The target was a putative NAD(P)H nitroreductase from Thermaceae.

Target sequence: MEPDTAPTLSPLPTSALLELIRRRRSIKQAQLRPDPIPREYVEWMLEAANWAPNHGASEPWRFTVFAGEARRALGESFARSYRLGIDPQKYNPQAEKAQLERVWLAPVWISIGMQPGGHHPEWEEVAAVGAAVHAAQLVAASLGLGAFWTSGMPVLHENTANFVGLKAPARLLGFLYVGYPAIPWPQGLRGDWQEKVAWRWG

Starting binder sequence: MKINLSEVISSGDREELREIIDEAIERALELFPEEEREDILESKRDLYALVASGTDPELLNVVRRYFREYGLDDLLEDVDARARS

In silico complex, binder last:
Amino acid sequence: MEPDTAPTLSPLPTSALLELIRRRRSIKQAQLRPDPIPREYVEWMLEAANWAPNHGASEPWRFTVFAGEARRALGESFARSYRLGIDPQKYNPQAEKAQLERVWLAPVWISIGMQPGGHHPEWEEVAAVGAAVHAAQLVAASLGLGAFWTSGMPVLHENTANFVGLKAPARLLGFLYVGYPAIPWPQGLRGDWQEKVAWRWG
Amino acid sequence: MKINLSEVISSGDREELREIIDEAIERALELFPEEEREDILESKRDLYALVASGTDPELLNVVRRYFREYGLDDLLEDVDARARS
């Protein structure tokens, strides 16, 4: 045995990590299976989220998990938020029904909240929550799960934020819905990353 | 009146299925705001790709979920409209 030293961080294979990052997909709710997700998988996703970097240890992320029959009340909240937020001249009962029923299209829905720490600009706290959700999405990918961050109306309406227990200055940033794909795992597409990089390397 | 997706898919008649999808997409385009048009057309492309891939066992479930996404599941037979299947 080589001399005993304090543990050091051994490199993980970069290619395996890059492959996982490339594989992560936001799979649309209609393309998910209804099969339940083990609670343990959601726990691993949210543990990963909690390791996200954040300024001053603010840990601004706040999550509420909806699975099984708990999704019914969430759907009712989405439909009410649609009704409250839509221009009355654009109201569509089919769209309201769609909001009511969409919760059944993914087995797990997780609200994405941001609780500001009060010491840093809000954009830093939002960025920290973004990093947290991305970490959860990488864990989901490693388990064969798609995870989609939805943030359109009615999801962002004040009624929805109140339903999940977020009071100002806390903000609802959307929901992550999670499930096994009902389609072959989609291939991702990105433009050339080098075109978005300016080098001053020396 | 009501669409029996299970029967259409089991028959293997891909043209009939595409016609059903076309009608659903046309209805969604009429019912939803212009702002959602590109998303609805993307759904059309997704569904066409699934039909073209053949007899995937999940095809029925995915088509059913798209109907539900647009609030159109009342057009389906009860067996095809089951909310959580």

All structures and outcomes below were predicted by computation, and none was measured in an experiment.

The first variant, R65L in binder helix 4, ranked far worse than the starting design, its parent. The arginine had rested against target A30 and L105 and hydrogen-bonded to the backbone of L32, whereas the leucine variant could not be placed reliably on the target. A leucine side chain cannot donate a hydrogen bond, which suggested that this site needed a polar group.

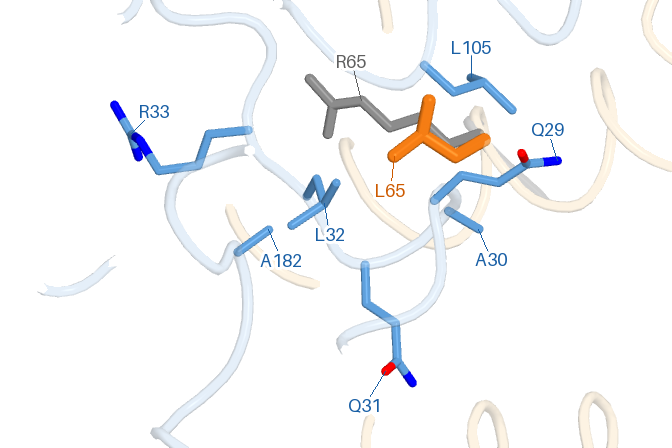
R65L overlaid on the parent's pose, with the old side chain in gray, the new one in orange and target residues, including A30, L32 and L105, in blue. Here and below, any dashes link polar atoms that lie close in one sampled model; some don't hold up in repeat predictions, and the text doesn't count them.

The swap A83N, in a loop near the binder's C-terminus, was predicted to be neutral and was not kept. Neither residue made lasting contact with the target. Binder R65 gained hydrogen bonds to the backbone of target Q29 and L105, without apparent benefit.

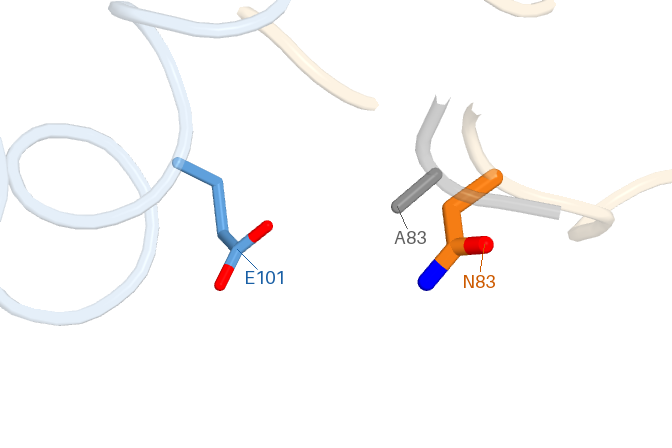
A83N, shown with target E101.

Combining D46E with R68N was strongly disfavored by the calculation. In the parent, binder D46 formed a salt bridge with target K28, while binder R68 paired with target E101 and lay against W104 and L105. The variant had no dependable binding mode. Asparagine lacks arginine's charge and reach, and glutamate may have misplaced the carboxylate, but the two effects could not be separated.

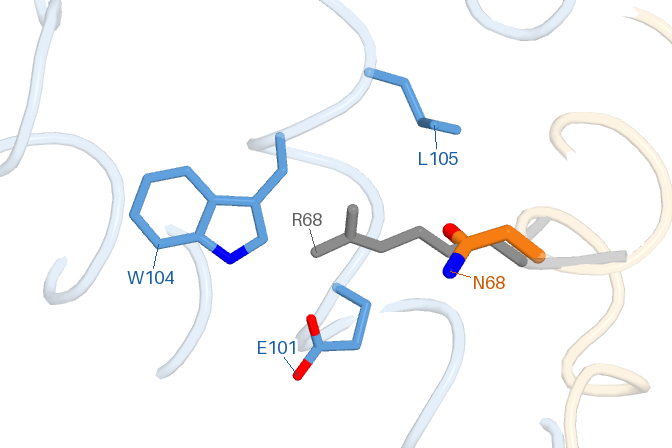
R68N, with target E101, W104 and L105.

With E58D in helix 4, the design ranked about level with the parent, which was retained. The shorter acid preserved the salt bridge to target R33 but gave up contact with A182, and binder R65 again gained hydrogen bonds to the backbone of target Q29 and L105. Side-chain length seemed to matter little for an acid here.

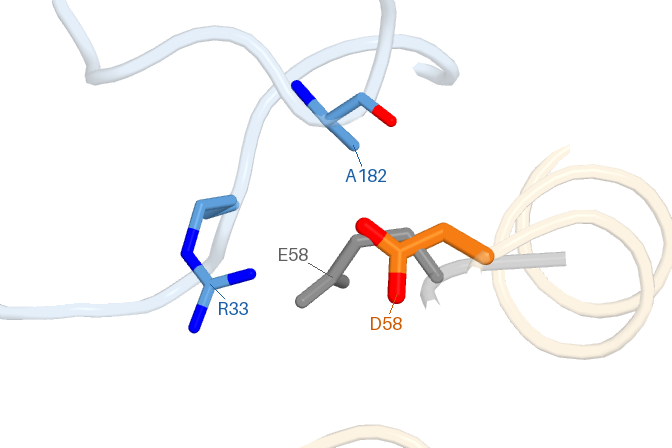
E58D beside target R33 and A182.

The modelled interface deteriorated with D46T and S85I together. Threonine at binder position 46, in helix 3, lost the salt bridge to target K28 and only grazed Q31. Binder E42 also lost its bridge to K28, and binder F32 its contact with target A95. The terminal isoleucine reached target W104, where serine had made no stable contact, but this probably did not offset the lost charge pairing.

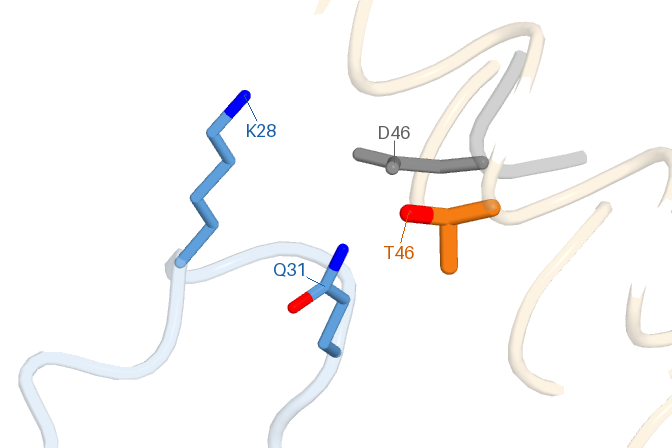
D46T, with target K28 and Q31.

Y70M, in helix 4, was predicted to be deleterious. The tyrosine had only brushed target Q94 and A98, and methionine made no persistent contact. Elsewhere, binder P33 met target I86, but binder L31 left target Q94, and binder R68 lost both its salt bridge to target E101 and its contact with W104. The tyrosine may therefore have helped to position other interface residues.

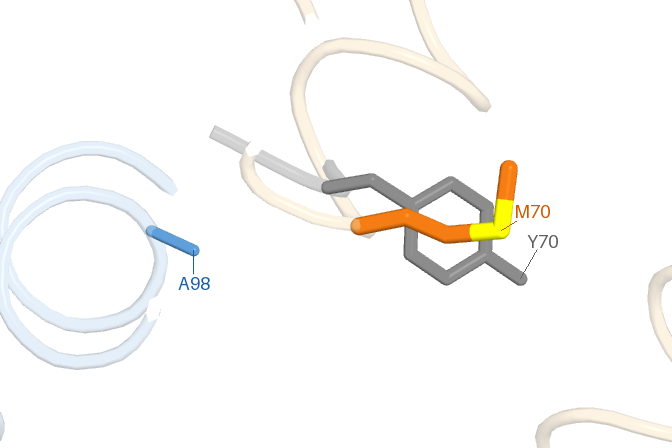
Y70M, shown with target A98.

The D46W variant was expected to be a much weaker binder. It removed the aspartate that paired with target K28, and no reliable complex emerged. A bulky, neutral indole was presumably a poor substitute for a compact acid facing a lysine.

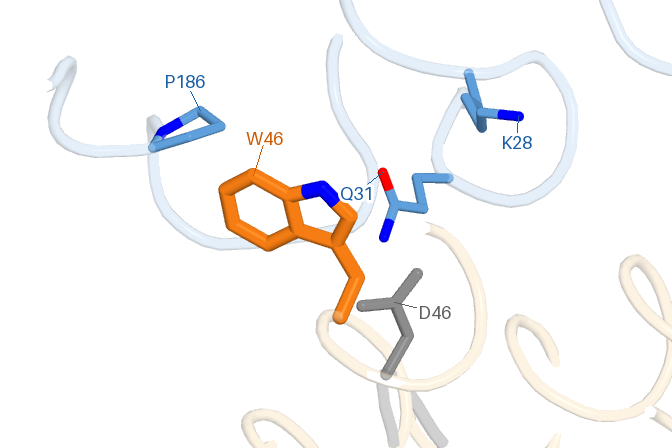
D46W, with target K28, Q31 and P186.

G71W, in the loop after helix 4, ranked far worse. The glycine had sat at the edge of contact with target Q94 and A98, and with tryptophan the binder's placement became uncertain. The large ring may have crowded the target helix, or the loop may have needed backbone angles that suit glycine.

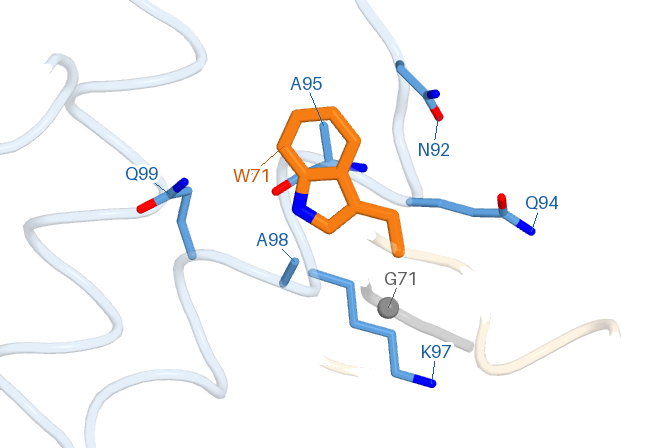
G71W, with target residues including Q94, A95, K97 and A98.

The calculation was indifferent to A81R, and the parent stayed in place. This binder loop position had no sustained contact with the target as either alanine or arginine, so the added charge apparently found no partner there.

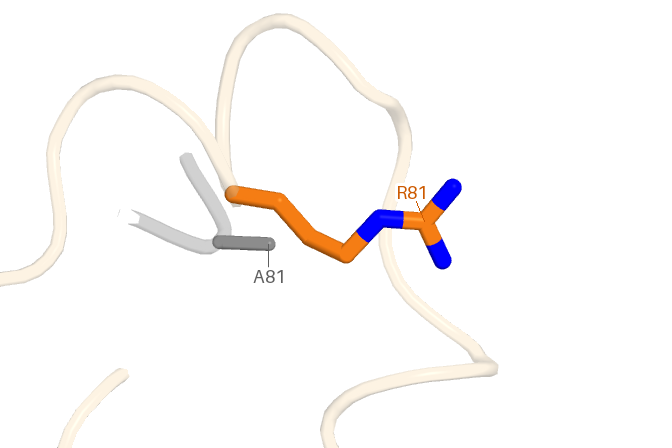
A81R, with no target residue near enough to be drawn.

R65N was predicted to be beneficial, and this variant became the parent. Asparagine kept the contacts with target A30 and L105 and the hydrogen bond to the L32 backbone, and added a hydrogen bond to the backbone of A30. Taken with the leucine result, this suggested that the target loop's exposed backbone suited a short polar side chain, with no need for a positive charge.

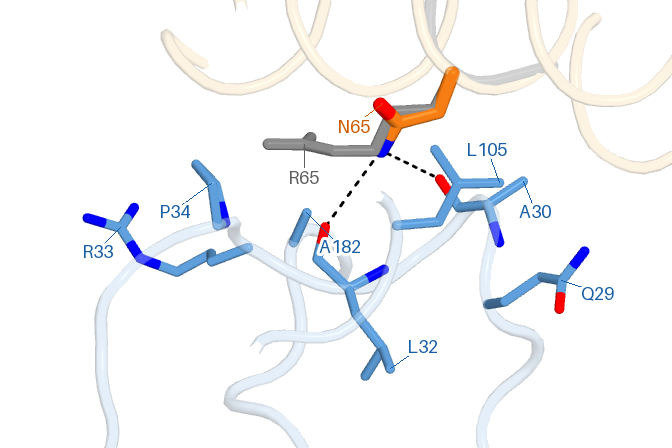
R65N, with target residues including A30, L32 and L105.

The modelled interface improved with E69Y in helix 4, which was carried forward. Glutamate had only skimmed target Q29, A30, A98 and L105. Tyrosine settled against Q29, R102 and L105, and its backbone hydrogen-bonded to R102, so the ring probably filled space that the acid had left open. Elsewhere, the backbone of binder G71 bonded to target Q94, although binder E58 lost contact with target A182 and binder D73 approached the like-charged target E101.

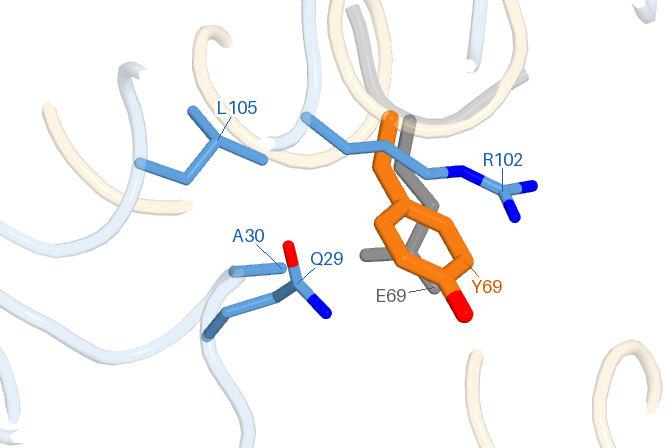
E69Y, with target Q29, A30, R102 and L105.

A variant carrying E36W and Y70F ranked worse than this parent. Binder position 36 exchanged a marginal contact with target R102 for an equally faint one with Q99. Binder Y70 had lightly touched target Q94, A98 and R102, while phenylalanine reached only A98. Binder F32 gained contact with A98, but binder Y69 lost its packing and hydrogen bond with R102. This fitted a supporting role for Y70, although E36W could also have been responsible.

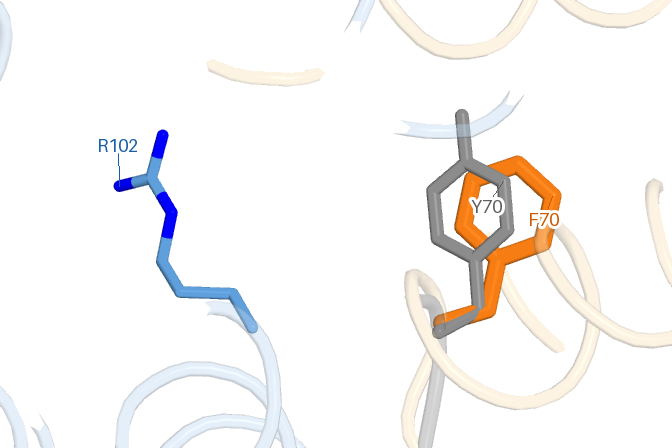
Y70F, shown with target R102.

Together, L31A and P57E were favored by the calculation, and both passed into the parent. In helix 2, binder L31 had contacted target Q94 and hydrogen-bonded through its backbone to N92; alanine lay against both without that bond. In helix 4, glutamate formed a salt bridge with target R33, where proline had made no stable contact. Binder F32 gained packing against target A98, and binder R68 against target E101 and W104, while binder G71 lost its bond to Q94. The new charge pair was a plausible contributor, but neither swap was tested alone.

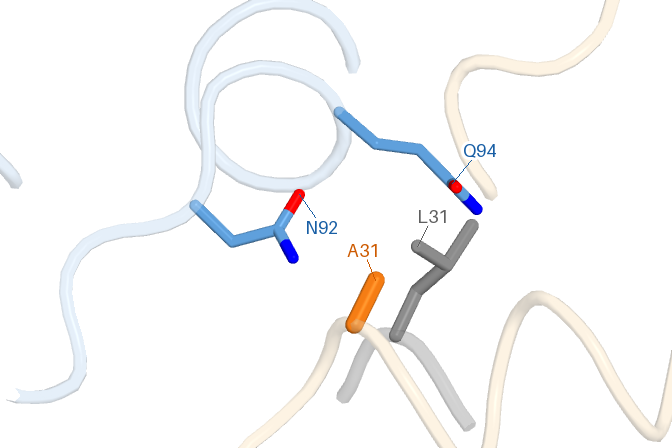
L31A beside target N92 and Q94.

N61I, in helix 4, left the ranking essentially unchanged and was not adopted. Asparagine had made only glancing contact with target R33 and A182, whereas isoleucine packed against A182. That gain may have been cancelled out as binder A31 lost contact with target N92 and binder Y66 lost its hydrogen bond to target Q31.

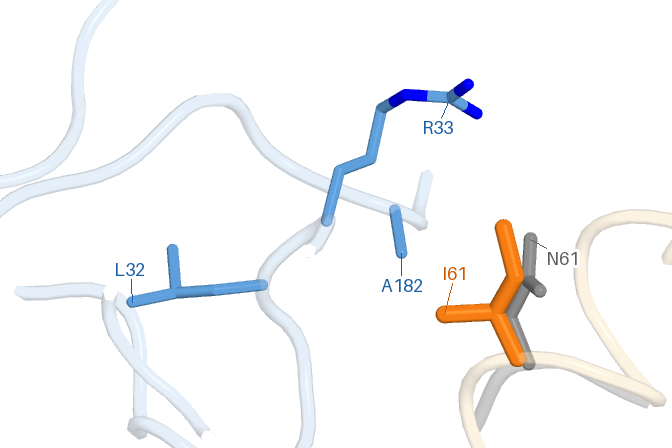
N61I, with target L32, R33 and A182.

Pairing E58A with Y69E gave what was expected to be a weaker binder. Binder position 58 lost its contact with target P184 and merely brushed A182. Glutamate at binder position 69 still met target Q29 but lost tyrosine's interactions with R102 and L105, and binder A31 parted from target N92. The result agreed with the earlier preference for tyrosine, though E58A may have shared the cost.

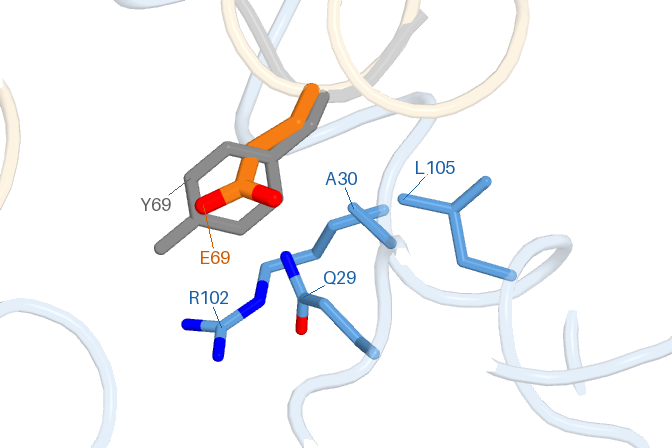
Y69E, with target Q29, A30, R102 and L105.

V62K, in helix 4, was predicted to be strongly deleterious. Lysine touched target Q31 as valine had, but surrounding interactions disappeared: the salt bridge from binder D46 to target K28, the hydrogen bond from binder Y66 to target Q31, and the contact of binder E58 with target P184. A long, positive side chain probably disturbed the fit in a region already flanked by target K28 and R33.

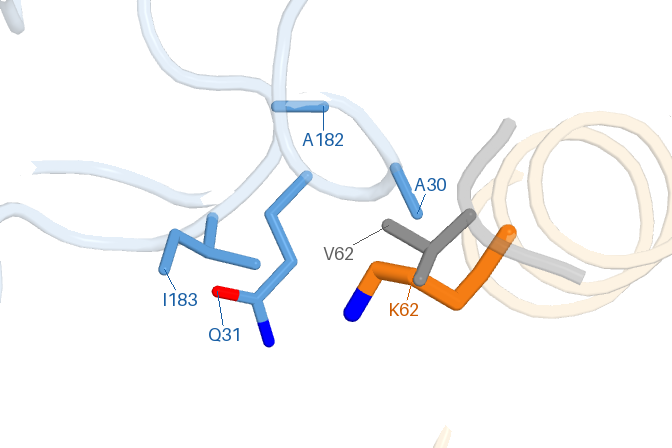
V62K, with target A30, Q31, A182 and I183.

The calculation disfavored Y69W. Tryptophan reproduced tyrosine's packing against target Q29, R102 and L105, as well as its backbone hydrogen bond to R102, so the contacts did not explain the decline.

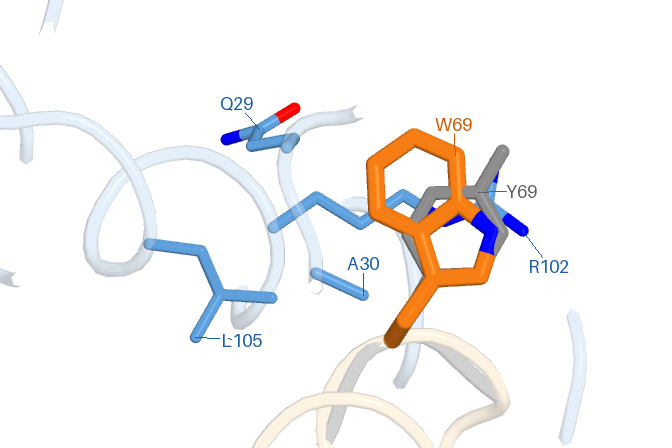
Y69W, with target Q29, A30, R102 and L105.

E77A was predicted to be neutral, and the parent was kept. Neither glutamate nor alanine at this binder loop position engaged the target consistently.

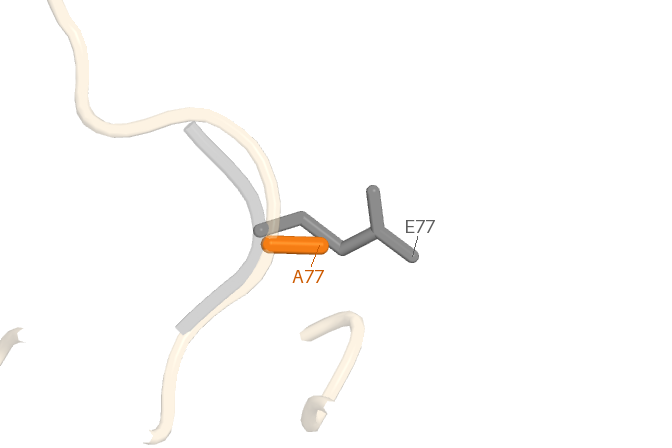
E77A, with no target residue close enough to be shown.

The best design overall carried L31A, P57E, R65N and E69Y. It ranked far better than the starting design, and its interface was predicted with confidence.

Final binder sequence: MKINLSEVISSGDREELREIIDEAIERALEAFPEEEREDILESKRDLYALVASGTDEELLNVVRNYFRYYGLDDLLEDVDARARS

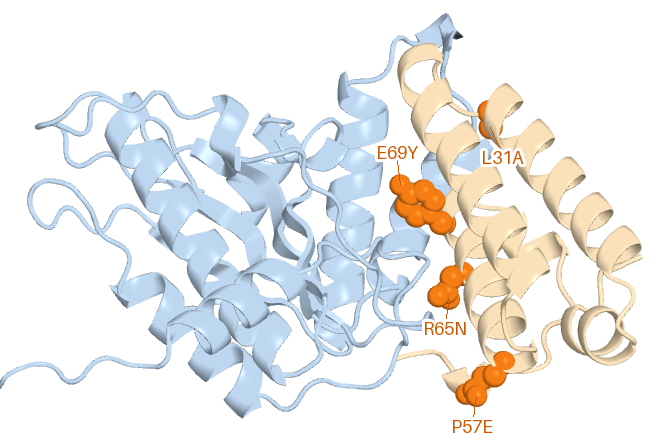
The final complex, with the target in pale blue, the binder in pale orange and the side chains that differ from the start as orange spheres.

Overall, the predictions favored a binder whose helix 4 lay against the target's Q29 to R33 loop and the helix bearing R102 and L105. The clearest preferences were for asparagine at binder position 65, a short polar residue that bonded to the target backbone, and for tyrosine at 69, which outranked both glutamate and tryptophan. On the same helix, the best design kept a small hydrophobic V62 and a hydrogen-bonding Y66 against target Q31, a long, basic R68 across target E101, W104 and L105, and Y70 beside target Q94.

Around this core, the favored design set acids against the target's basic residues, with binder E42 and D46 facing K28 and binder E57 facing R33. Binder A31 and F32 supplied nonpolar contact along target N92 to A98, although A31 and E57 were supported only as a pair. The predictions argued strongly against leucine at binder position 65, lysine at 62 and tryptophan at 46 or 71, and every variant that replaced binder D46 or Y70 ranked lower. Swaps at binder loop positions 77, 81 and 83, which did not engage the target, offered no predicted gain.